# Editing a minibinder against a Siphonobacter DUF4440 protein

The surface this binder covers is a patch of strands, loops and helix on a DUF4440 domain-containing protein from Siphonobacter, where hydrophobic side chains lie beside acidic ones. The 90-residue minibinder meets it mainly through its first and third helices. All structures and outcomes here are computed, not measured.

Target: MQVIEEILQHEERLRLAMIQSNVEMLDALVSDDVIVTDPAGYLLTKADDLAAHQSGQLRIESITPQEVKIKVLLETAIVFALMKLKVWVAEVAIEGLFRYTRVWHYSENRWQIVAAHISQAEEN

Starting binder: SLSALFDFDSDDDDELEEQLNDTLDKFKKVFEGEGKYIFMAYKEQIQEILKEIKKADPDKKKELKKELKSVVDDFALEVLHYVLHGNRNQ

The predicted pose of the binder on its target:
Amino acid sequence: MQVIEEILQHEERLRLAMIQSNVEMLDALVSDDVIVTDPAGYLLTKADDLAAHQSGQLRIESITPQEVKIKVLLETAIVFALMKLKVWVAEVAIEGLFRYTRVWHYSENRWQIVAAHISQAEEN
Amino acid sequence: SLSALFDFDSDDDDELEEQLNDTLDKFKKVFEGEGKYIFMAYKEQIQEILKEIKKADPDKKKELKKELKSVVDDFALEVLHYVLHGNRNQ
Repeated sequence: MQVIEEILQHEERLRLAMIQSNVEMLDALVSDDVIVTDPAGYLLTKADDLAAHQSGQLRIESITPQEVKIKVLLETAIVFALMKLKVWVAEVAIEGLFRYTRVWHYSENRWQIVAAHISQAEEN
Repeated sequence: SLSALFDFDSDDDDELEEQLNDTLDKFKKVFEGEGKYIFMAYKEQIQEILKEIKKADPDKKKELKKELKSVVDDFALEVLHYVLHGNRNQ
């Protein structure tokens, strides 16, 4: 199986895990030492990501991929994605386009996310 | 975009104000600690722009509504941050 096909499968597992709040799958896909830059510019840890899903304060209704490009560099794969998200916070829906740069690293016979940067794309 | 929930192109500025204030009230509880000052700053900014919209002629009103839309969307990013992270690591 080509690395690109493997990463697309992992991206789909991640997408579904986020929609389903599947903390066990998220724990498996995300490295313990991950660093994520969120759209407001804050640096987030793995504990931050998991806690949001565990708390029930965040509900992701949909994640719809619009554009995806993948660059493979040895045991690292960098995903550049444009995603349309709909999320619910405090009974209010928030929709938006977000650009993700997500870094997957292969180690110990598995791919895990080690870094990500999320920014807001053009509003409509 | 949070701003997508509102009709900024409508002539009913009082309805826009009511809907925005209702949404602000729903988000108030999301902010904790120092985040409460961030919430109040955005609330005051939004309410000030709404006051200026009511006084403005049509051309200025269009400019102010564009500014309001941007501020509302920036506020939504802070809402998402405080839902995700609050003071959990502090």

Every edit is in the binder, and each mutant is built on the best design so far, initially the starting binder.

## p.Val83Ala + p.His85Arg

In helix 3, Val83 rests against target Gln57, Leu58 and Val89, and His85 against Leu44 and Asp48. Is this mutant predicted to bind better, worse or the same as the starting binder?

Prediction: Far better, and both edits are carried forward. Ala83 keeps only target Val89, which binder Val30 and Val79 now also reach. Arg85 just grazes its old partners. A smaller residue 83 may let the helices settle closer, and arginine may suit the acidic Asp48, but neither edit is tested alone.

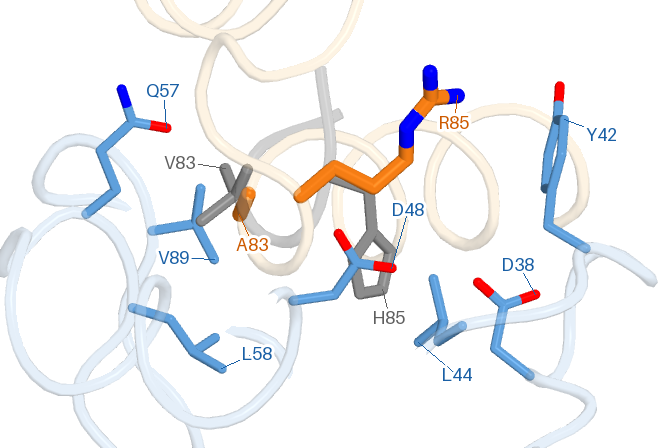
Edits p.Val83Ala + p.His85Arg near target Asp48, Leu58 and Val89, with old side chains gray, new ones orange and target residues blue. Throughout, dashed lines are the polar contacts of just the one model drawn; the discussion ignores those that don't recur across predictions.

## p.Asp73Ser + p.Ala76Gln

Neither Asp73 nor Ala76, both in helix 3, has a steady target contact. Would these edits be expected to mature affinity?

Prediction: Yes, modelled affinity improves, and both are kept. Gln76 lies against target Ile94 and hydrogen-bonds to Gln120, while Ser73 has no lasting partner. Binder Leu80 and Leu84 lose some packing. Glutamine's reach and amide group plausibly help, though removing a negative charge could too.

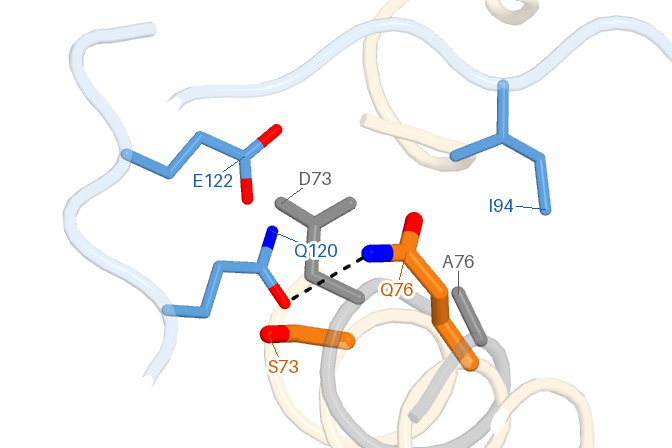
Edits p.Asp73Ser + p.Ala76Gln near target Ile94 and Gln120.

## p.Leu84Tyr + p.Arg88Leu

Leu84 in helix 3 contacts target Leu44, and Arg88 in the following loop brushes Ala47, Asp48 and Ala51. Does this pair bring stronger predicted binding than the best design so far?

Prediction: No, it weakens, and the pair is dropped. Tyr84 adds target Asp49, Ala52 and Leu58, with a hydrogen bond to Asp49, while Leu88 only skims Asp48. Losing a positive charge near these aspartates may outweigh the new contacts.

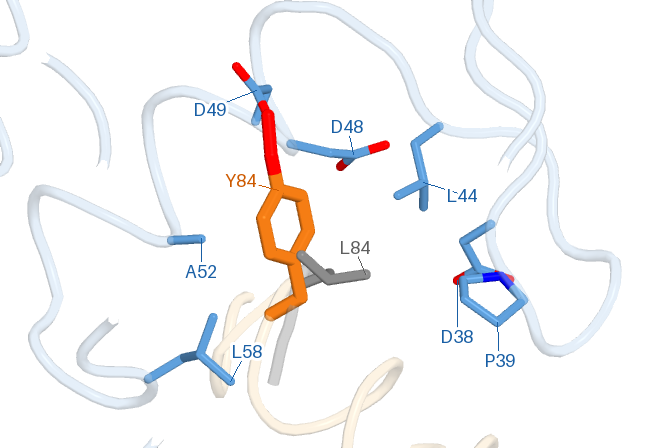
Edit p.Leu84Tyr among target Leu44, Asp49, Ala52 and Leu58.

## p.Leu80Val + p.Ala83Glu

In helix 3, Leu80 touches target Phe98, and Ala83 touches Leu58 and Val89. If you were ordering this mutant, should you expect better or worse binding?

Prediction: Far worse, so it is set aside. The binder cannot be placed reliably, leaving no contacts to read. Glutamate may be costly to bury among hydrophobic residues, and valine may fall short of target Phe98.

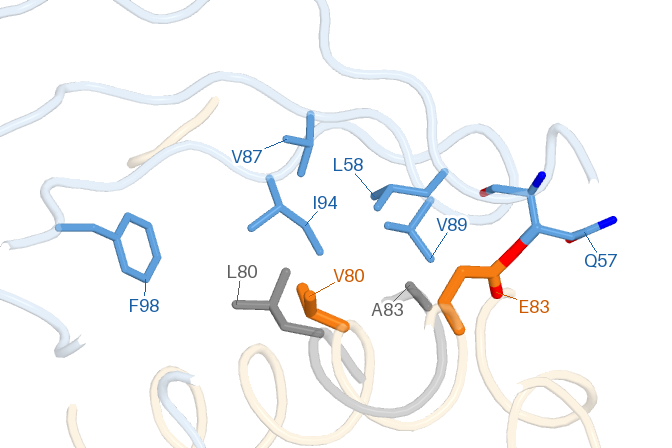
Edits p.Leu80Val + p.Ala83Glu near target Leu58, Val89 and Phe98.

## p.Ser1Thr + p.Leu77Phe

The terminal Ser1 makes a backbone hydrogen bond with target Glu95, and Leu77 in helix 3 sits against Pro39, Ala40 and Gln120. Do the edits strengthen or weaken the modelled complex?

Prediction: They weaken it greatly and are discarded. Both positions keep their partners, but binder Phe27, Val30 and Ala83 lose contacts. The larger ring may nudge the binder out of place.

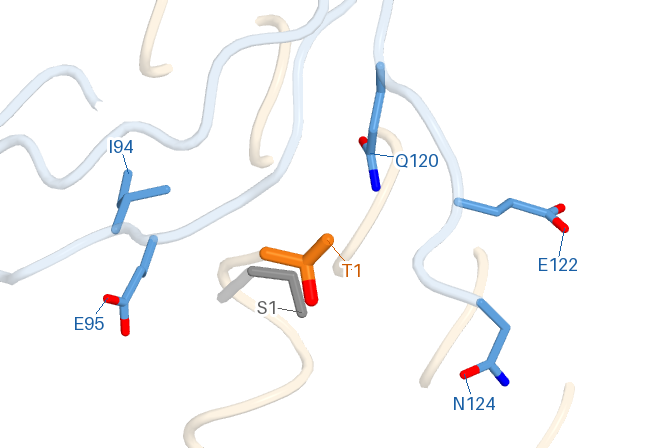
Edit p.Ser1Thr beside target Glu95.

## p.Ile38Arg + p.Leu77Phe

Binder Ile38 in helix 2 only grazes target Tyr42, while Leu77 meets Pro39, Ala40 and Gln120. Is predicted binding better, worse or unchanged?

Prediction: Far worse, and neither edit stays. Both positions retain their contacts, yet binder Ala83 again leaves target Leu58. Phe77 is common to two large declines, making its bulk the likelier cause.

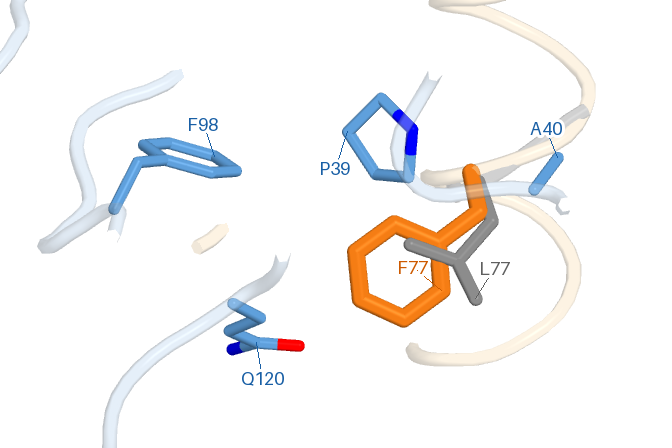
Edit p.Leu77Phe against target Pro39, Ala40 and Gln120.

## p.Leu5Met + p.Phe27Tyr

Leu5, in the opening loop, brushes target Val92 and Ala93. Phe27 in helix 1 covers Val89, Ala90 and Val92. Is this an affinity-maturing change in the model?

Prediction: No, predicted affinity erodes, and the mutant is dropped. Met5 stays peripheral, while Tyr27 trades target Ala90 for Ile94. Binder Ser1 and Gln76 lose their hydrogen bonds, although Ser73 gains one to target Gln120. The added hydroxyl may fit this hydrophobic patch poorly.

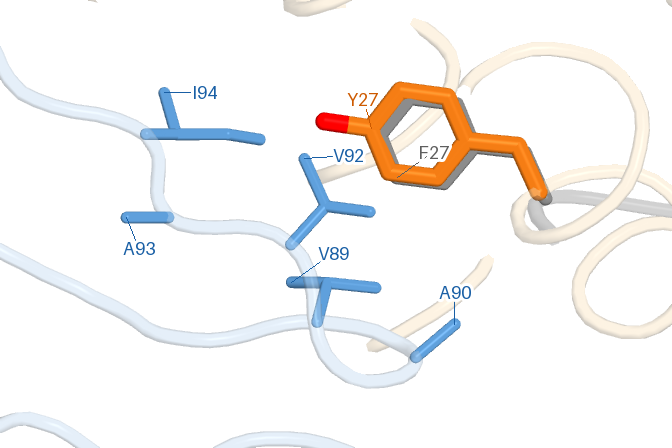
Edit p.Phe27Tyr near target Val89, Val92 and Ile94.

## p.Phe27Ile + p.Leu80Phe

Phe27 lies over target Val89, Ala90 and Val92, and Leu80 meets Phe98. Is stronger binding expected from this pair?

Prediction: No, modelled binding is much weaker, and both edits are rejected. Ile27 keeps only target Val92, while Phe80 adds Val87 and Ile94. Even a new salt bridge from binder Lys29 to target Glu91 does not compensate. Lost coverage at 27 or crowding at 80 could be responsible.

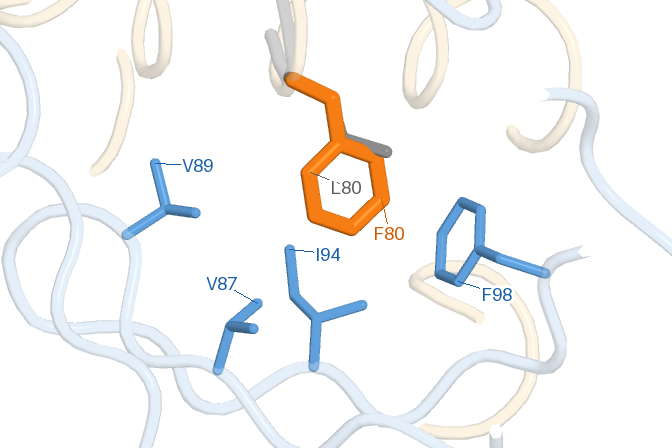
Edit p.Leu80Phe among target Val87, Ile94 and Phe98.

## p.Lys26Ile + p.Leu84Asn

Lys26 in helix 1 leans on target Val92, and Leu84 on Leu44. Would you order this mutant expecting better or worse binding than the best design so far?

Prediction: Worse, so it goes no further. Ile26 adds target Glu91, and Asn84 swaps Leu44 for Ala52. Removing a positive charge beside a glutamate, or putting an amide on a hydrophobic spot, may account for the decline.

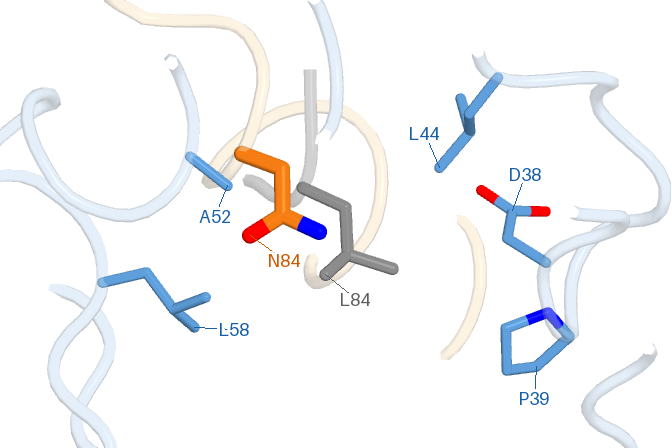
Edit p.Leu84Asn near target Leu44 and Ala52.

## p.Val30Ile + p.Leu80Trp

Val30 in helix 1 touches target Val89, and Leu80 touches Phe98. Is the predicted complex strengthened or weakened?

Prediction: Greatly weakened, and the edits are left behind. Ile30 shifts to target Gln57, and Trp80 adds Val87. Binder Val79 loses target Val89 and Ala83 loses Leu58, suggesting that the extra bulk pries the surfaces apart.

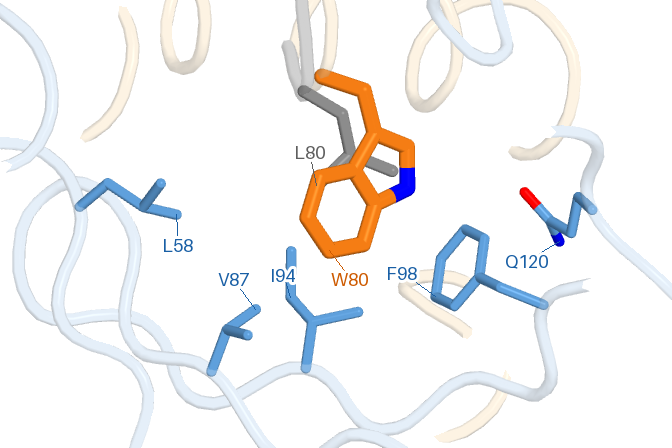
Edit p.Leu80Trp near target Val87 and Phe98.

## p.Gln45Glu + p.Leu77Val

Gln45 in helix 2 has no regular target partner, whereas Leu77 contacts target Pro39, Ala40 and Gln120. Is computed binding better, worse or the same?

Prediction: Worse, and neither edit is kept. Glu45 stays out of contact, Val77 no longer reaches target Gln120, and binder Glu78 loses its packing against target Tyr42. Together with the phenylalanine mutants, this suggests leucine is about the size the site accepts.

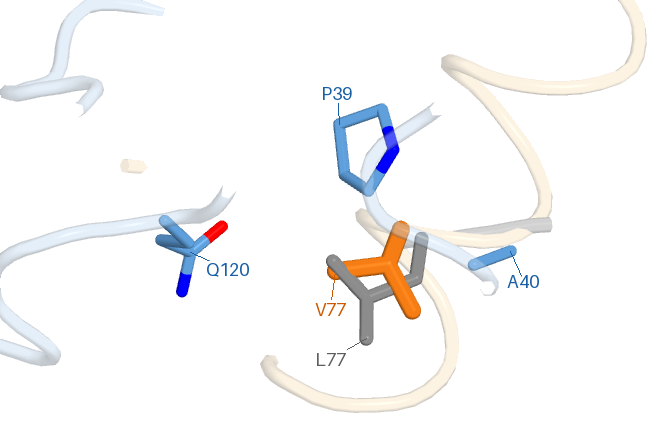
Edit p.Leu77Val near target Pro39, Ala40 and Gln120.

## p.Leu5Asp + p.Leu84Val

Leu5 skims target Val92 and Ala93, and Leu84 rests on Leu44. Would these edits be predicted to mature affinity?

Prediction: No, it stays about flat, so the best design so far stands. Asp5 has no steady contact, while Val84 keeps target Leu44 and adds Asp48 and Ala52. Gains and losses elsewhere may cancel. Position 84 seems to tolerate a somewhat smaller hydrophobic residue.

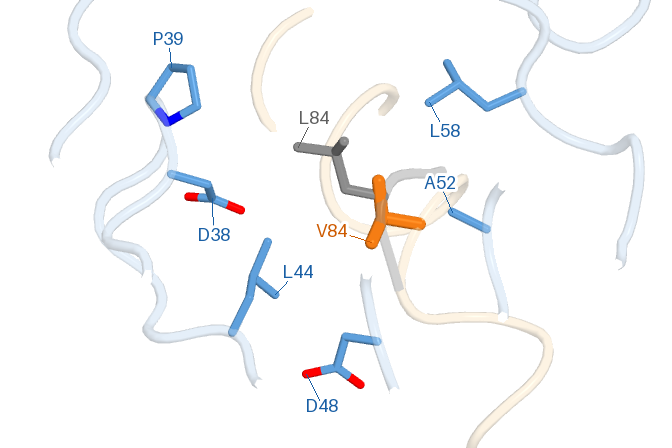
Edit p.Leu84Val near target Leu44, Asp48 and Ala52.

## p.Asp14Ala + p.Phe27Leu

In helix 1, Asp14 makes no lasting target contact, and Phe27 covers target Val89, Ala90 and Val92. Does this pair bring about stronger modelled binding?

Prediction: Yes, it is stronger, and both edits are carried forward. Ala14 remains out of contact, and Leu27 holds both target valines, as Ile27 did not. Binder Lys26 gains target Glu91, and Arg85 gains Asp48. Leucine may fit more comfortably than a ring, though alanine could also stabilize the helix.

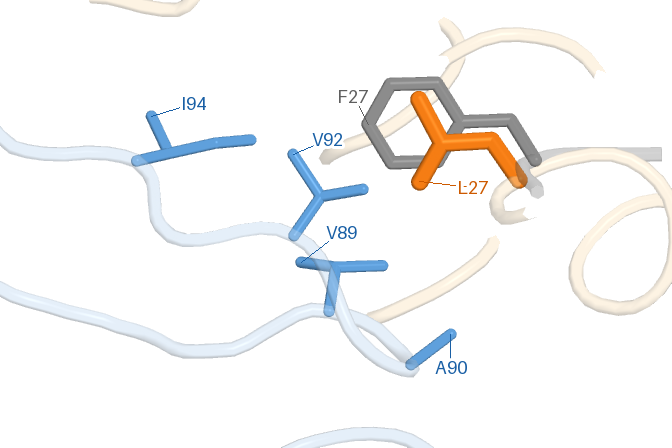
Edit p.Phe27Leu beside target Val89 and Val92.

## p.Leu84Ala + p.Arg85Tyr

Leu84 now sits loosely near target residues including Leu44, Ala52 and Leu58, while Arg85 contacts Asp48. Before ordering, should you expect better or worse binding?

Prediction: Far worse, and the mutant is discarded. Ala84 meets target Ala52, and Tyr85 spreads over Leu44, Asp48 and Ala52. The wider contact may not repay the lost positive charge, and alanine may leave a gap.

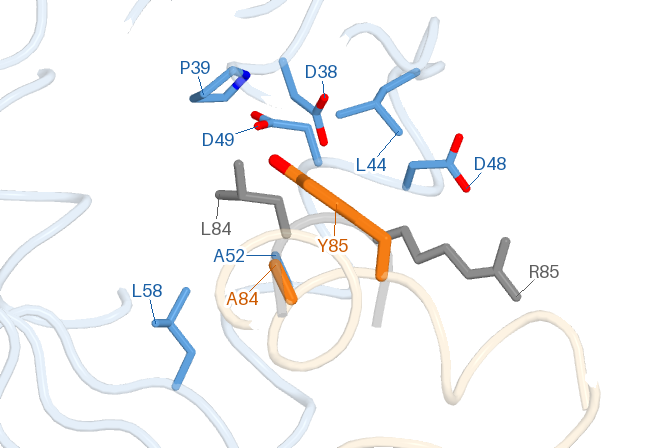
Edits p.Leu84Ala + p.Arg85Tyr near target Leu44, Asp48 and Ala52.

## p.Leu80Met + p.Arg85Tyr

Leu80 lies against target Pro39 and Phe98, and Arg85 against Asp48. Do these edits strengthen or weaken the computed complex?

Prediction: They weaken it sharply and are dropped. Met80 trades target Pro39 for Val87 and Ile94, while Tyr85 touches Leu44, Asp48 and Asp49. A neutral ring beside these aspartates is again suspect, which leaves methionine's own effect uncertain.

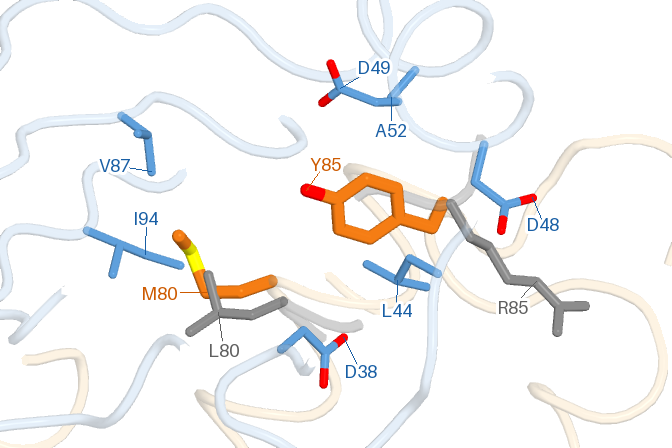
Edits p.Leu80Met + p.Arg85Tyr near target Asp48, Asp49, Val87 and Ile94.

## p.Leu77Val + p.Arg85Tyr

Leu77 touches target Pro39 and Ala40, and Arg85 touches Asp48. Is this mutant predicted to be better, worse or the same as the best design so far?

Prediction: Far worse, so it is not kept. Val77 retains both partners and Tyr85 adds target Leu44 and Ala52, but binder Glu78 loses its hydrogen bond and packing with target Tyr42. Every Tyr85 mutant declines steeply, which points to arginine's charge mattering here.

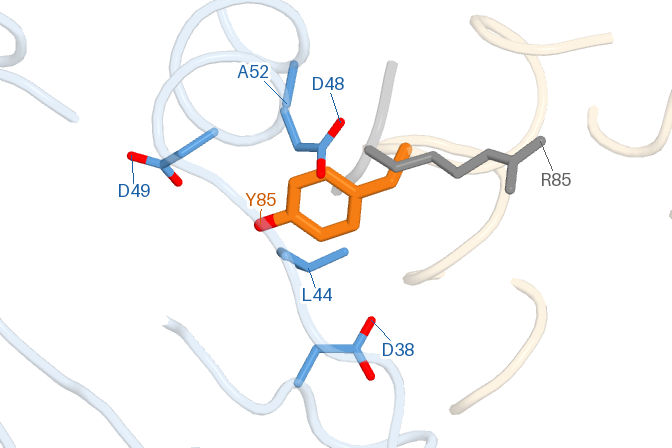
Edit p.Arg85Tyr near target Leu44, Asp48 and Ala52.

## The resulting design

The overall best carries p.Asp14Ala + p.Phe27Leu + p.Asp73Ser + p.Ala76Gln + p.Val83Ala + p.His85Arg. It is predicted to bind far better than the starting binder, with a confidently modelled interface.

Final binder: SLSALFDFDSDDDAELEEQLNDTLDKLKKVFEGEGKYIFMAYKEQIQEILKEIKKADPDKKKELKKELKSVVSDFQLEVLHYALRGNRNQ

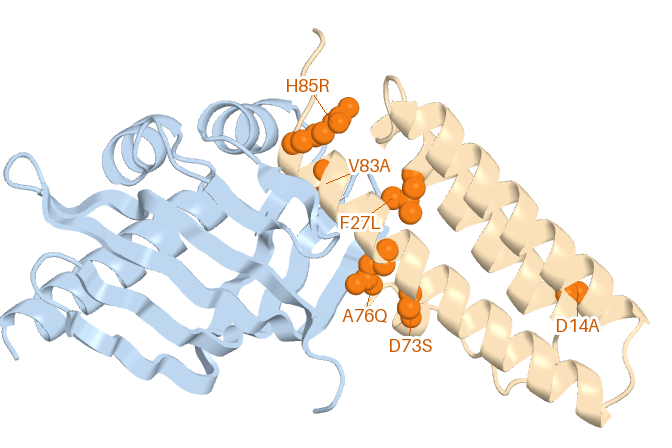
The whole final complex, with the target pale blue, the binder pale orange and side chains that differ from the start as orange spheres.

## What this target wants

The predictions favor compact hydrophobic side chains around target Val89 and Val92, supplied by binder Leu27, Val30, Val79 and Ala83. They favor leucine at 77, against target Pro39 and Ala40, and at 80, against Pro39 and Phe98. Position 84 appears to accept leucine or valine.

Polar contacts complete the modelled interface. Binder Gln76 hydrogen-bonds to target Gln120, Glu78 to Tyr42, His81 to Asp38, and the Ser1 backbone to Glu95. Positive charge seems preferred beside target Asp48, which Arg85 contacts and with which Arg88 forms a salt bridge.

The predictions argue against aromatic rings at binder positions 77, 80 and 85, valine at 77 or 80, and glutamate at 83. Since all edits come in pairs, these preferences are inferences, firmest where a substitution recurs with different partners. Added contacts often accompany weaker predicted binding, so fit and charge look like the better guides.